How does one binder suit a surface that mixes aromatic rings, charged side chains and exposed backbone? That is the problem posed by this site on RelE, the toxin of the RelE/RelB toxin-antitoxin system from Pseudomonadota, where a helix, a strand and nearby loops meet.

Target sequence: MLTTITELPEYIKRADSLLTDFERRAVIDYLAEHPLAGDVMEGTGGIRKLRWGRGSKGKSGGVRVIYYYHDQRIPLYLLTMFGKGERANLSKADRNALSRLVSILVRTALEVNHG

Starting nanobody (VHH): QVQLVESGGGLVQPGGSLRLSCAASGFPGGISSPPQVGWFRQAPGQGLEAVAAILKVRGRTYYADSVKGRFTISRDNSKNTLYLQMNSLRAEDTAVYYCAAPRPDGTPSEVIYDYWGQGTLVTVSS

Folding the sequences together gives this model.
């Protein structure tokens, strides 16, 4: 059974500027099949990073897709995205804000699934 | 070592058809072993555009909106070959076409197309 994917508003905005529609669909389908593929980002409570790109033939080093996956009971949340040349690491404040957002999303989704 | 070799390009009139082939070698488990493989193109003076891809899982296919309904990606695992059937060709399809794949031994956290063929030129002109 494939994982449900939910794109958050910040992700949609970034993806519109950084990826083609083709690539947006390909990223979603890859993560639906492989929700644990991304590397866990330290200090974030389980937020993951997936690198996606065209390698040496493309000009850019690709994008870094920032997402959260808890388990199959709730959607995988696509949180944000960074292009090459953007900040290499999230600030501590950014990580804390994302962790708080994720906590709210997980709690809300689990309440809906029980209700 | 992984190698990809394209063939089948050429000159064709608008409305015509071509079939591109991409012979793969050096993939442990064959052309279907990477998580996906695809076709890209680059028109003169333009950036690289993704055209079509076929996924390892269930063989799901993806197409750029500009080619949907006209192009079909497929693969023949017994021949380690990826195909692009191009029908109803238009002048704007003129480009060098490349097949590409991620490393078959890469980490799941990186889907980076590291292997590219040399390209085959498709020219659509009257």
């Amino acid at each position: 059974m494939l994982t449900t994917i939910t794109e958050l508003p910040e992700y949609i905005k970034r993806a519109d500027s950084l990826l083609t529609d083709f690539e947006r669909r390909a990223v979603i389908d890859y993560l639906a099949e492989h929700p644990l593929a991304g590397d866990v980002m330290e200090g974030t409570g389980g937020i993951r990073k997936l690198r996606w790109g065209r390698g040496s033939k493309g000009k850019s080093g690709g994008v870094r897709v920032i997402y959260y996956y808890h388990d199959q009971r709730i959607p995988l949340y696509l949180l944000t995205m960074f292009g090459k040349g953007e900040r290499a690491n999230l600030s501590k404040a950014d990580r804390n804000a994302l962790s708080r957002l994720v906590s709210i999303l997980v709690r809300t989704a689990l309440e809906v699934n029980h209700g | 070592q992984v190698q990809l070799v394209e063939s089948g390009g050429g000159l064709v009139q608008p409305g015509g058809s071509l079939r591109l082939s991409c012979a793969a070698s050096g993939f442990p488990g064959g052309i279907s072993s990477p998580p996906q493989v695809g076709w890209f193109r680059q028109a003169p003076g333009q950036g690289l555009e993704a055209v079509a891809a076929i996924l390892k899982v269930r063989g799901r296919t993806y197409y750029a909106d500009s080619v949907k309904g006209r192009f079909t990606i497929s693969r023949d695992n017994s021949k380690n070959t990826l195909y692009l059937q191009m029908n109803s060709l238009r002048a704007e399809d003129t480009a060098v076409y490349y097949c590409a794949a991620p490393r078959p031994d890469g980490t799941p956290s990186e889907v980076i197309y590291d292997y590219w063929g040399q390209g085959t030129l498709v020219t659509v002109s009257s």

All structures and outcomes here come from computation, not experiment. Residues are numbered sequentially along each chain, without an antibody numbering scheme. Each variant edits the best nanobody so far, the current lead, and is compared with it.

## Variant 1: G106P and P108S

Q: In CDR3, Gly106 has no lasting target contact, while Pro108 rests on RelE's Ala37 and hydrogen-bonds through its backbone to Tyr30. What do G106P and P108S do together?

A: The variant ranks worse. Its pose is too uncertain for contacts to explain why.

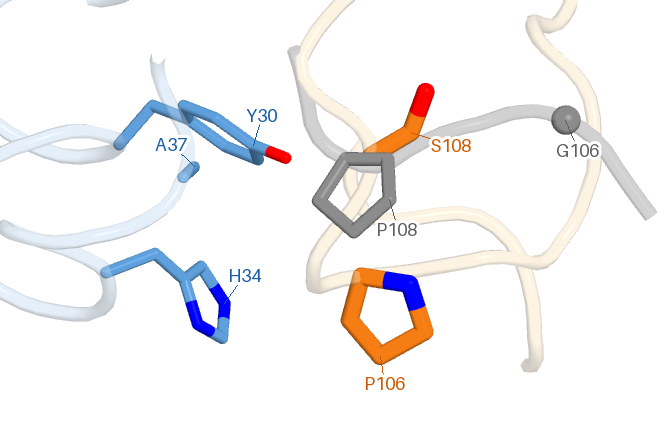
G106P and P108S near target Tyr30, His34 and Ala37, with old side chains gray, new ones orange and target residues blue. Dashes in these pictures mark polar contacts in a single prediction; the text follows the consensus of the predictions, so the two can differ.

## Variant 2: S109N

Q: Binder Ser109 pairs its backbone with target Ala37 and Arg51, touches Gly38 and hydrogen-bonds to Asp39. How does S109N fare?

A: It ranks worse and cannot be placed reliably. Asparagine can also hydrogen-bond, but may be too large here.

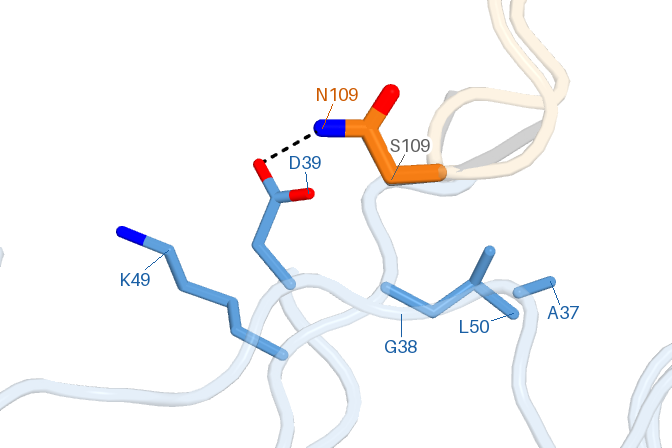
S109N beside target Ala37, Gly38 and Asp39.

## Variant 3: Y113H

Q: Tyr113 in CDR3 lies against target Arg54 and shares a backbone hydrogen bond with Gly53. What follows from Y113H?

A: The design ranks worse, with no dependable pose. The smaller, more polar ring may cover this loop less well.

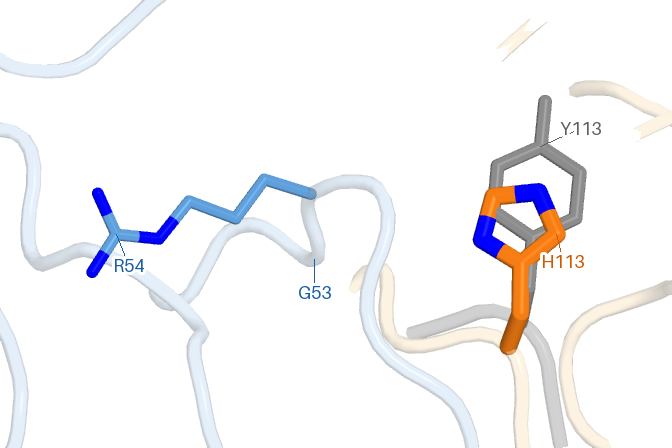
Y113H with target Gly53 and Arg54.

## Variant 4: Q36L and D105E

Q: Gln36 in CDR1 leans on target Trp52, and Asp105 in CDR3 has no regular partner. How does Q36L with D105E compare?

A: This pair ranks far better and becomes the current lead. Leu36 still meets Trp52, and Glu105 finds no steady contact. Binder Arg58 gains a salt bridge to target Glu33, binder Phe40 shifts from Arg54 to Gly55, and binder Leu48 releases Arg54 and Lys57. A nonpolar leucine plausibly suits the tryptophan ring better than an amide does, though neither edit is tested alone.

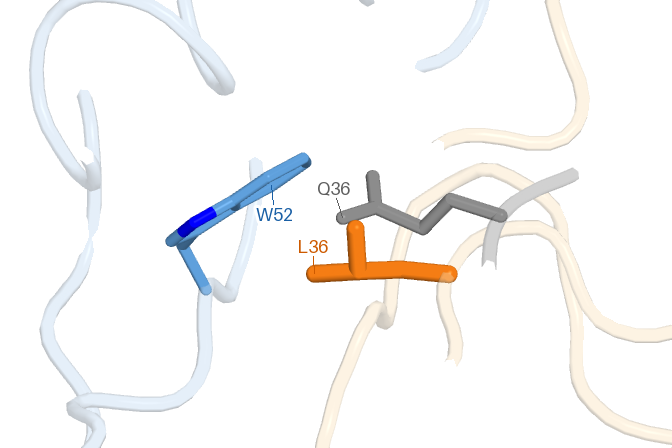
Q36L next to target Trp52.

## Variant 5: G106P and P108S

Q: In the new lead, Gly106 remains free and Pro108 still engages target Tyr30 and Ala37. What do G106P and P108S do in this setting?

A: Here they rank far worse. Pro106 only grazes target His34, and Ser108 keeps the backbone bond to Tyr30 but leaves Ala37. Moving the proline may stiffen the loop at an unsuitable point.

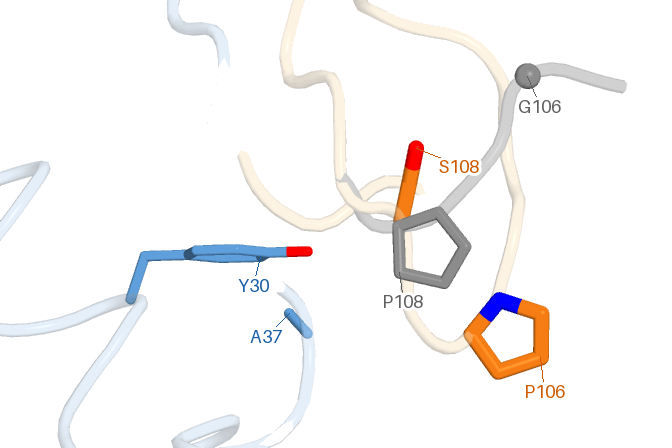
G106P and P108S with target Tyr30 and Ala37.

## Variant 6: P108S and S109G

Q: Binder Pro108 and Ser109 together contact target Tyr30, Ala37, Gly38, Asp39 and Arg51. What happens with P108S plus S109G?

A: The result ranks far worse. Ser108 loses the Tyr30 bond and merely brushes Ala37 and Asp39. Gly109 bonds through its backbone to Ala37, Arg51 and Asp39 but leaves Gly38, and binder Arg58 loses its salt bridge. A floppier loop is a likely cost.

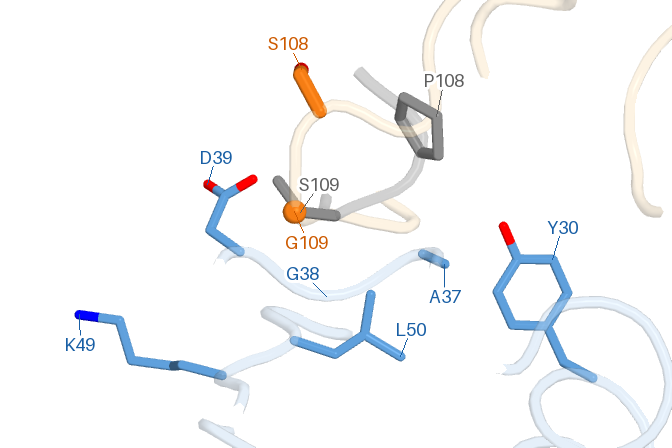
P108S and S109G among target Tyr30, Ala37, Gly38 and Asp39.

## Variant 7: G106P

Q: Binder Gly106 makes no consistent contact with RelE. What does G106P do alone?

A: Alone, it ranks far worse. Pro106 also lacks a steady partner, while binder Phe40 and Leu48 revert to their starting contacts. The loop may need a backbone shape that glycine allows and proline forbids.

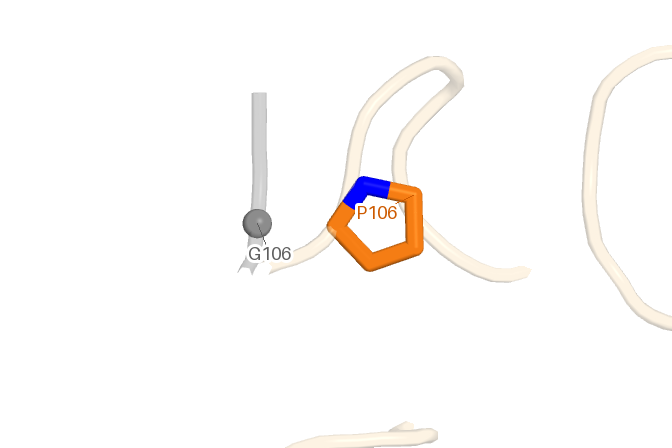
G106P, with no target residue near enough to draw.

## Variant 8: A53V and Y62M

Q: In CDR2, Ala53 touches Phe22 of the target helix. Binder Tyr62 covers Phe22, Arg25, Ala26 and Asp29, hydrogen-bonding to the last. Where do A53V and Y62M leave the design?

A: It ranks far worse. Both positions keep their neighbours, but the hydrogen bond to Asp29 disappears, and a new backbone bond from binder Tyr63 to Arg25 does not compensate. Losing tyrosine's hydroxyl may matter, although valine's bulk could contribute.

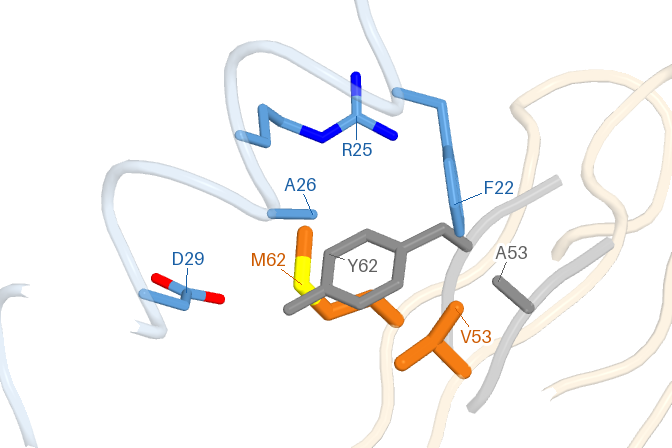
A53V and Y62M facing target Phe22, Arg25, Ala26 and Asp29.

## Variant 9: S109E

Q: Binder Ser109 hydrogen-bonds to target Asp39 and to the backbones of Ala37 and Arg51. What is the effect of S109E?

A: Glutamate ranks worse. It touches Gly38 and Asp39 and keeps the Arg51 bond, but loses the one to Ala37. Its negative charge now sits near that of Asp39, which probably repels it.

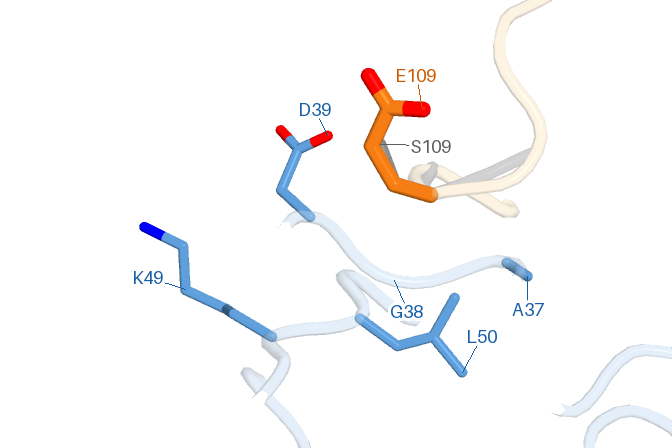
S109E near target Ala37, Gly38 and Asp39.

## Variant 10: I112W and Y113L

Q: Ile112 in CDR3 sits against target Arg51 and Trp52, while binder Tyr113 now only skims Gly53 and Gly58. How do I112W and Y113L fare?

A: Together they rank far worse, leaving the pose unresolved. Tryptophan might crowd the target strand, but the edits' effects cannot be separated.

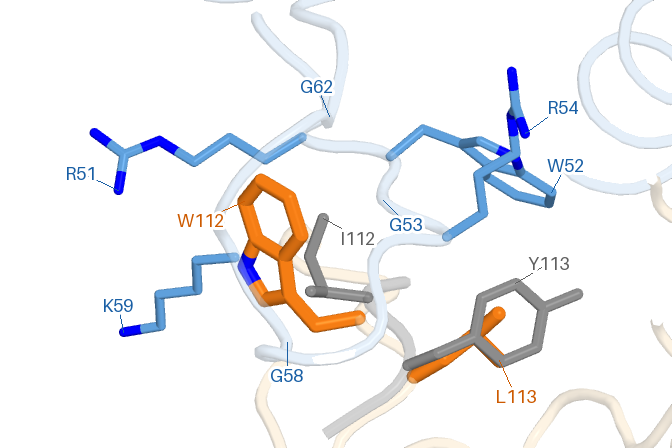
I112W and Y113L along target Arg51, Trp52, Gly53 and Gly58.

## Variant 11: Y62N and Y113E

Q: Binder Tyr62 lies along the target helix and bonds to Asp29, whereas Tyr113 lightly touches the loop at Gly53. What comes of Y62N with Y113E?

A: The combination ranks far worse, and no trustworthy pose emerges. Asparagine is probably too short to replace tyrosine on the helix, though Y113E may also hurt.

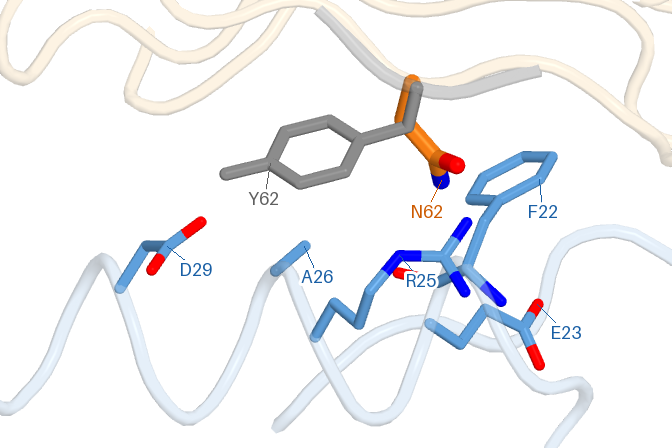
Y62N, laid onto the earlier design's pose, near target Phe22, Arg25, Ala26 and Asp29.

## Variant 12: P34V

Q: Pro34 in CDR1 has no lasting contact with RelE. What does P34V do?

A: It ranks better and joins Q36L and D105E in the current lead. Val34 has no steady contact either, though binder Arg58 now reaches target Leu2. Local contacts do not explain the gain; removing proline may let CDR1 settle differently.

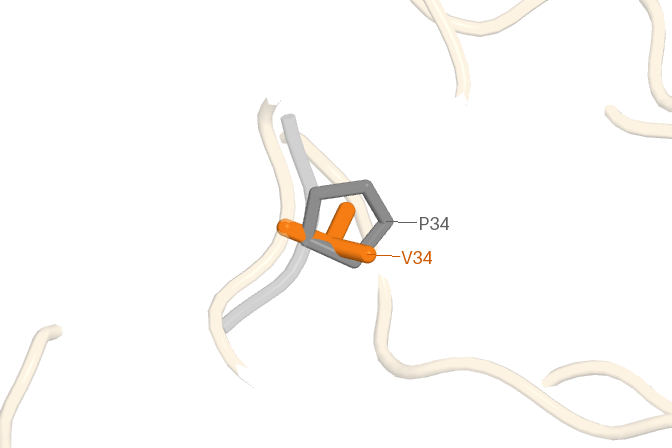
P34V, with no target residue within drawing range.

## Variant 13: Y62W

Q: Binder Tyr62 rests on target Phe22, Arg25 and Ala26 and hydrogen-bonds to Asp29. How does Y62W compare?

A: The larger ring ranks far worse. Trp62 retains only Phe22, binder Leu36 and Leu55 part from target Trp52 and Tyr30, and binder Arg60 nears the like charge of Arg25. Tryptophan lacks the hydroxyl, and its bulk may displace the surrounding interface.

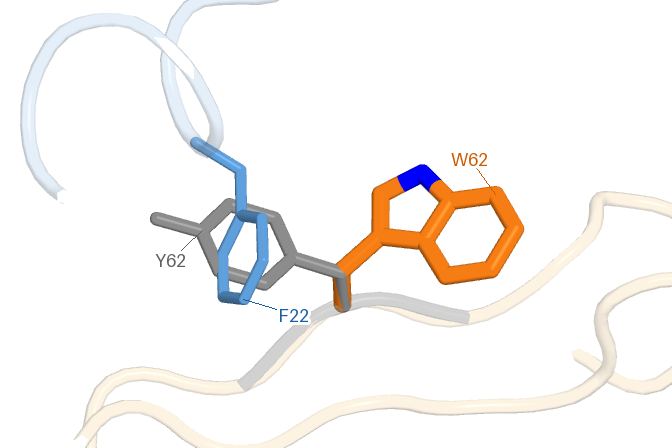
Y62W beside target Phe22, with the old binder laid onto the new pose.

## Variant 14: S109G

Q: Binder Ser109 still meets target Gly38 and Asp39 while pairing with Ala37 and Arg51. What does S109G do by itself?

A: This variant ranks far worse. Backbone pairing survives, but the Gly38 and Asp39 contacts vanish, and binder Pro108 lets go of Tyr30 and Ala37. Serine's side chain seems to anchor this stretch of CDR3.

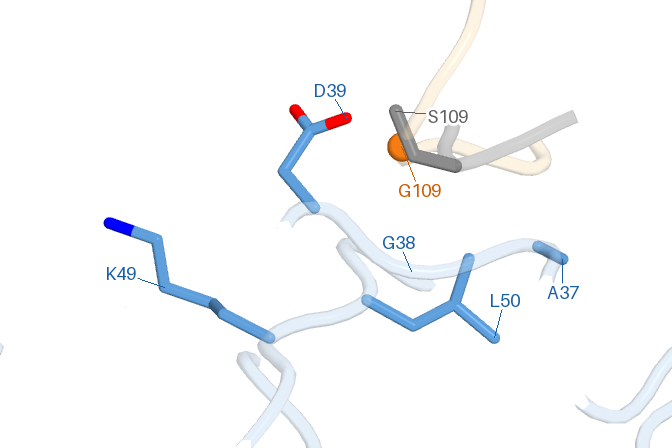
S109G opposite target Ala37, Gly38 and Asp39.

## Variant 15: V111Y

Q: Val111 in CDR3 nestles against target Tyr30 and Trp52, its backbone bonded to those of Arg51 and Gly53. What follows from V111Y?

A: Tyrosine ranks far worse and yields no reliable pose. It is probably too big for the space beside those rings.

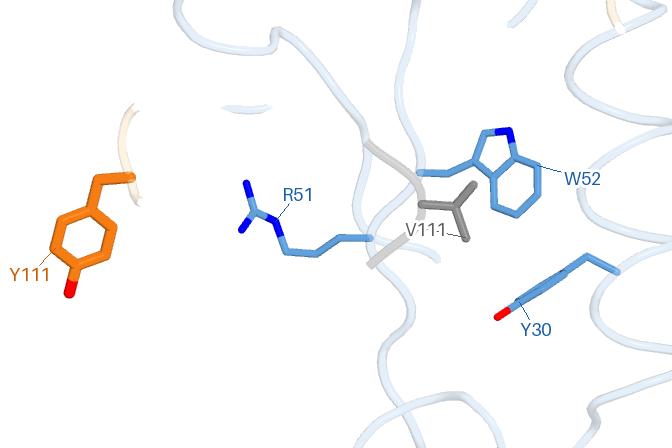
V111Y, laid onto the earlier design's pose, with target Tyr30, Arg51 and Trp52.

## Variant 16: L36Y

Q: Binder Leu36 presses on target Trp52. How does L36Y fare?

A: It ranks far worse, and its placement is uncertain. A space that admits glutamine or leucine may not admit a rigid ring.

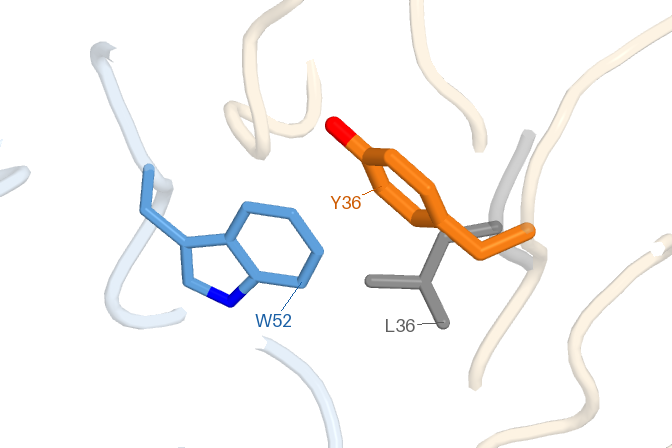
L36Y, laid onto the earlier design's pose, beside target Trp52.

## The final design

Variant 12 is the best overall. It carries P34V, Q36L and D105E, ranks far better than the start, and has a confidently predicted interface.

Final sequence: QVQLVESGGGLVQPGGSLRLSCAASGFPGGISSVPLVGWFRQAPGQGLEAVAAILKVRGRTYYADSVKGRFTISRDNSKNTLYLQMNSLRAEDTAVYYCAAPRPEGTPSEVIYDYWGQGTLVTVSS

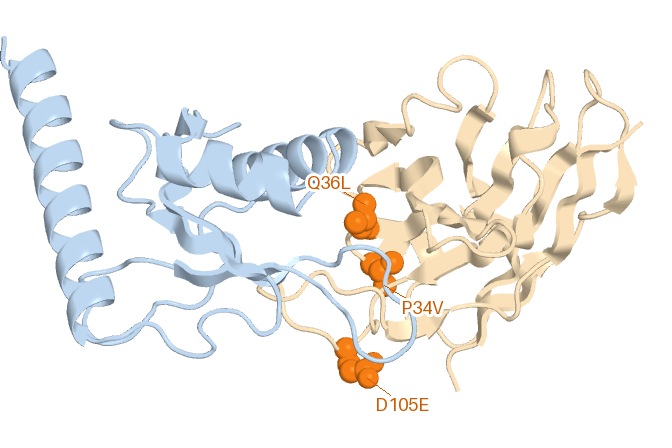
The whole final complex, with the target pale blue, the binder pale orange and side chains that differ from the start as orange spheres.

## What RelE wants from a binder

Along the target strand, the predictions favor a CDR3 that pairs backbone with backbone through Ser109 and Val111. Position 109 does best with a small hydroxyl side chain for target Asp39, and position 111 with a compact nonpolar one for Tyr30 and Trp52. Around them, binder Pro108 and Ile112 add packing, and Glu110 forms a salt bridge with target Arg51. Leucine at binder position 36 appears to suit Trp52, though its gain comes jointly with D105E.

On the target helix, the models favor tyrosine at binder position 62, offering a ring to Phe22 and a hydroxyl to Asp29. Binder Ala50 and Ala53 also meet Phe22, while Arg60 and Arg58 complement the acidic Asp29 and Glu33.

The predictions argue against larger rings at binder positions 36, 62 and 111, against glycine, asparagine or glutamate at 109, and against histidine at 113. Loop positions without steady contacts matter too: glycine is favored over proline at 106, and valine over proline at 34.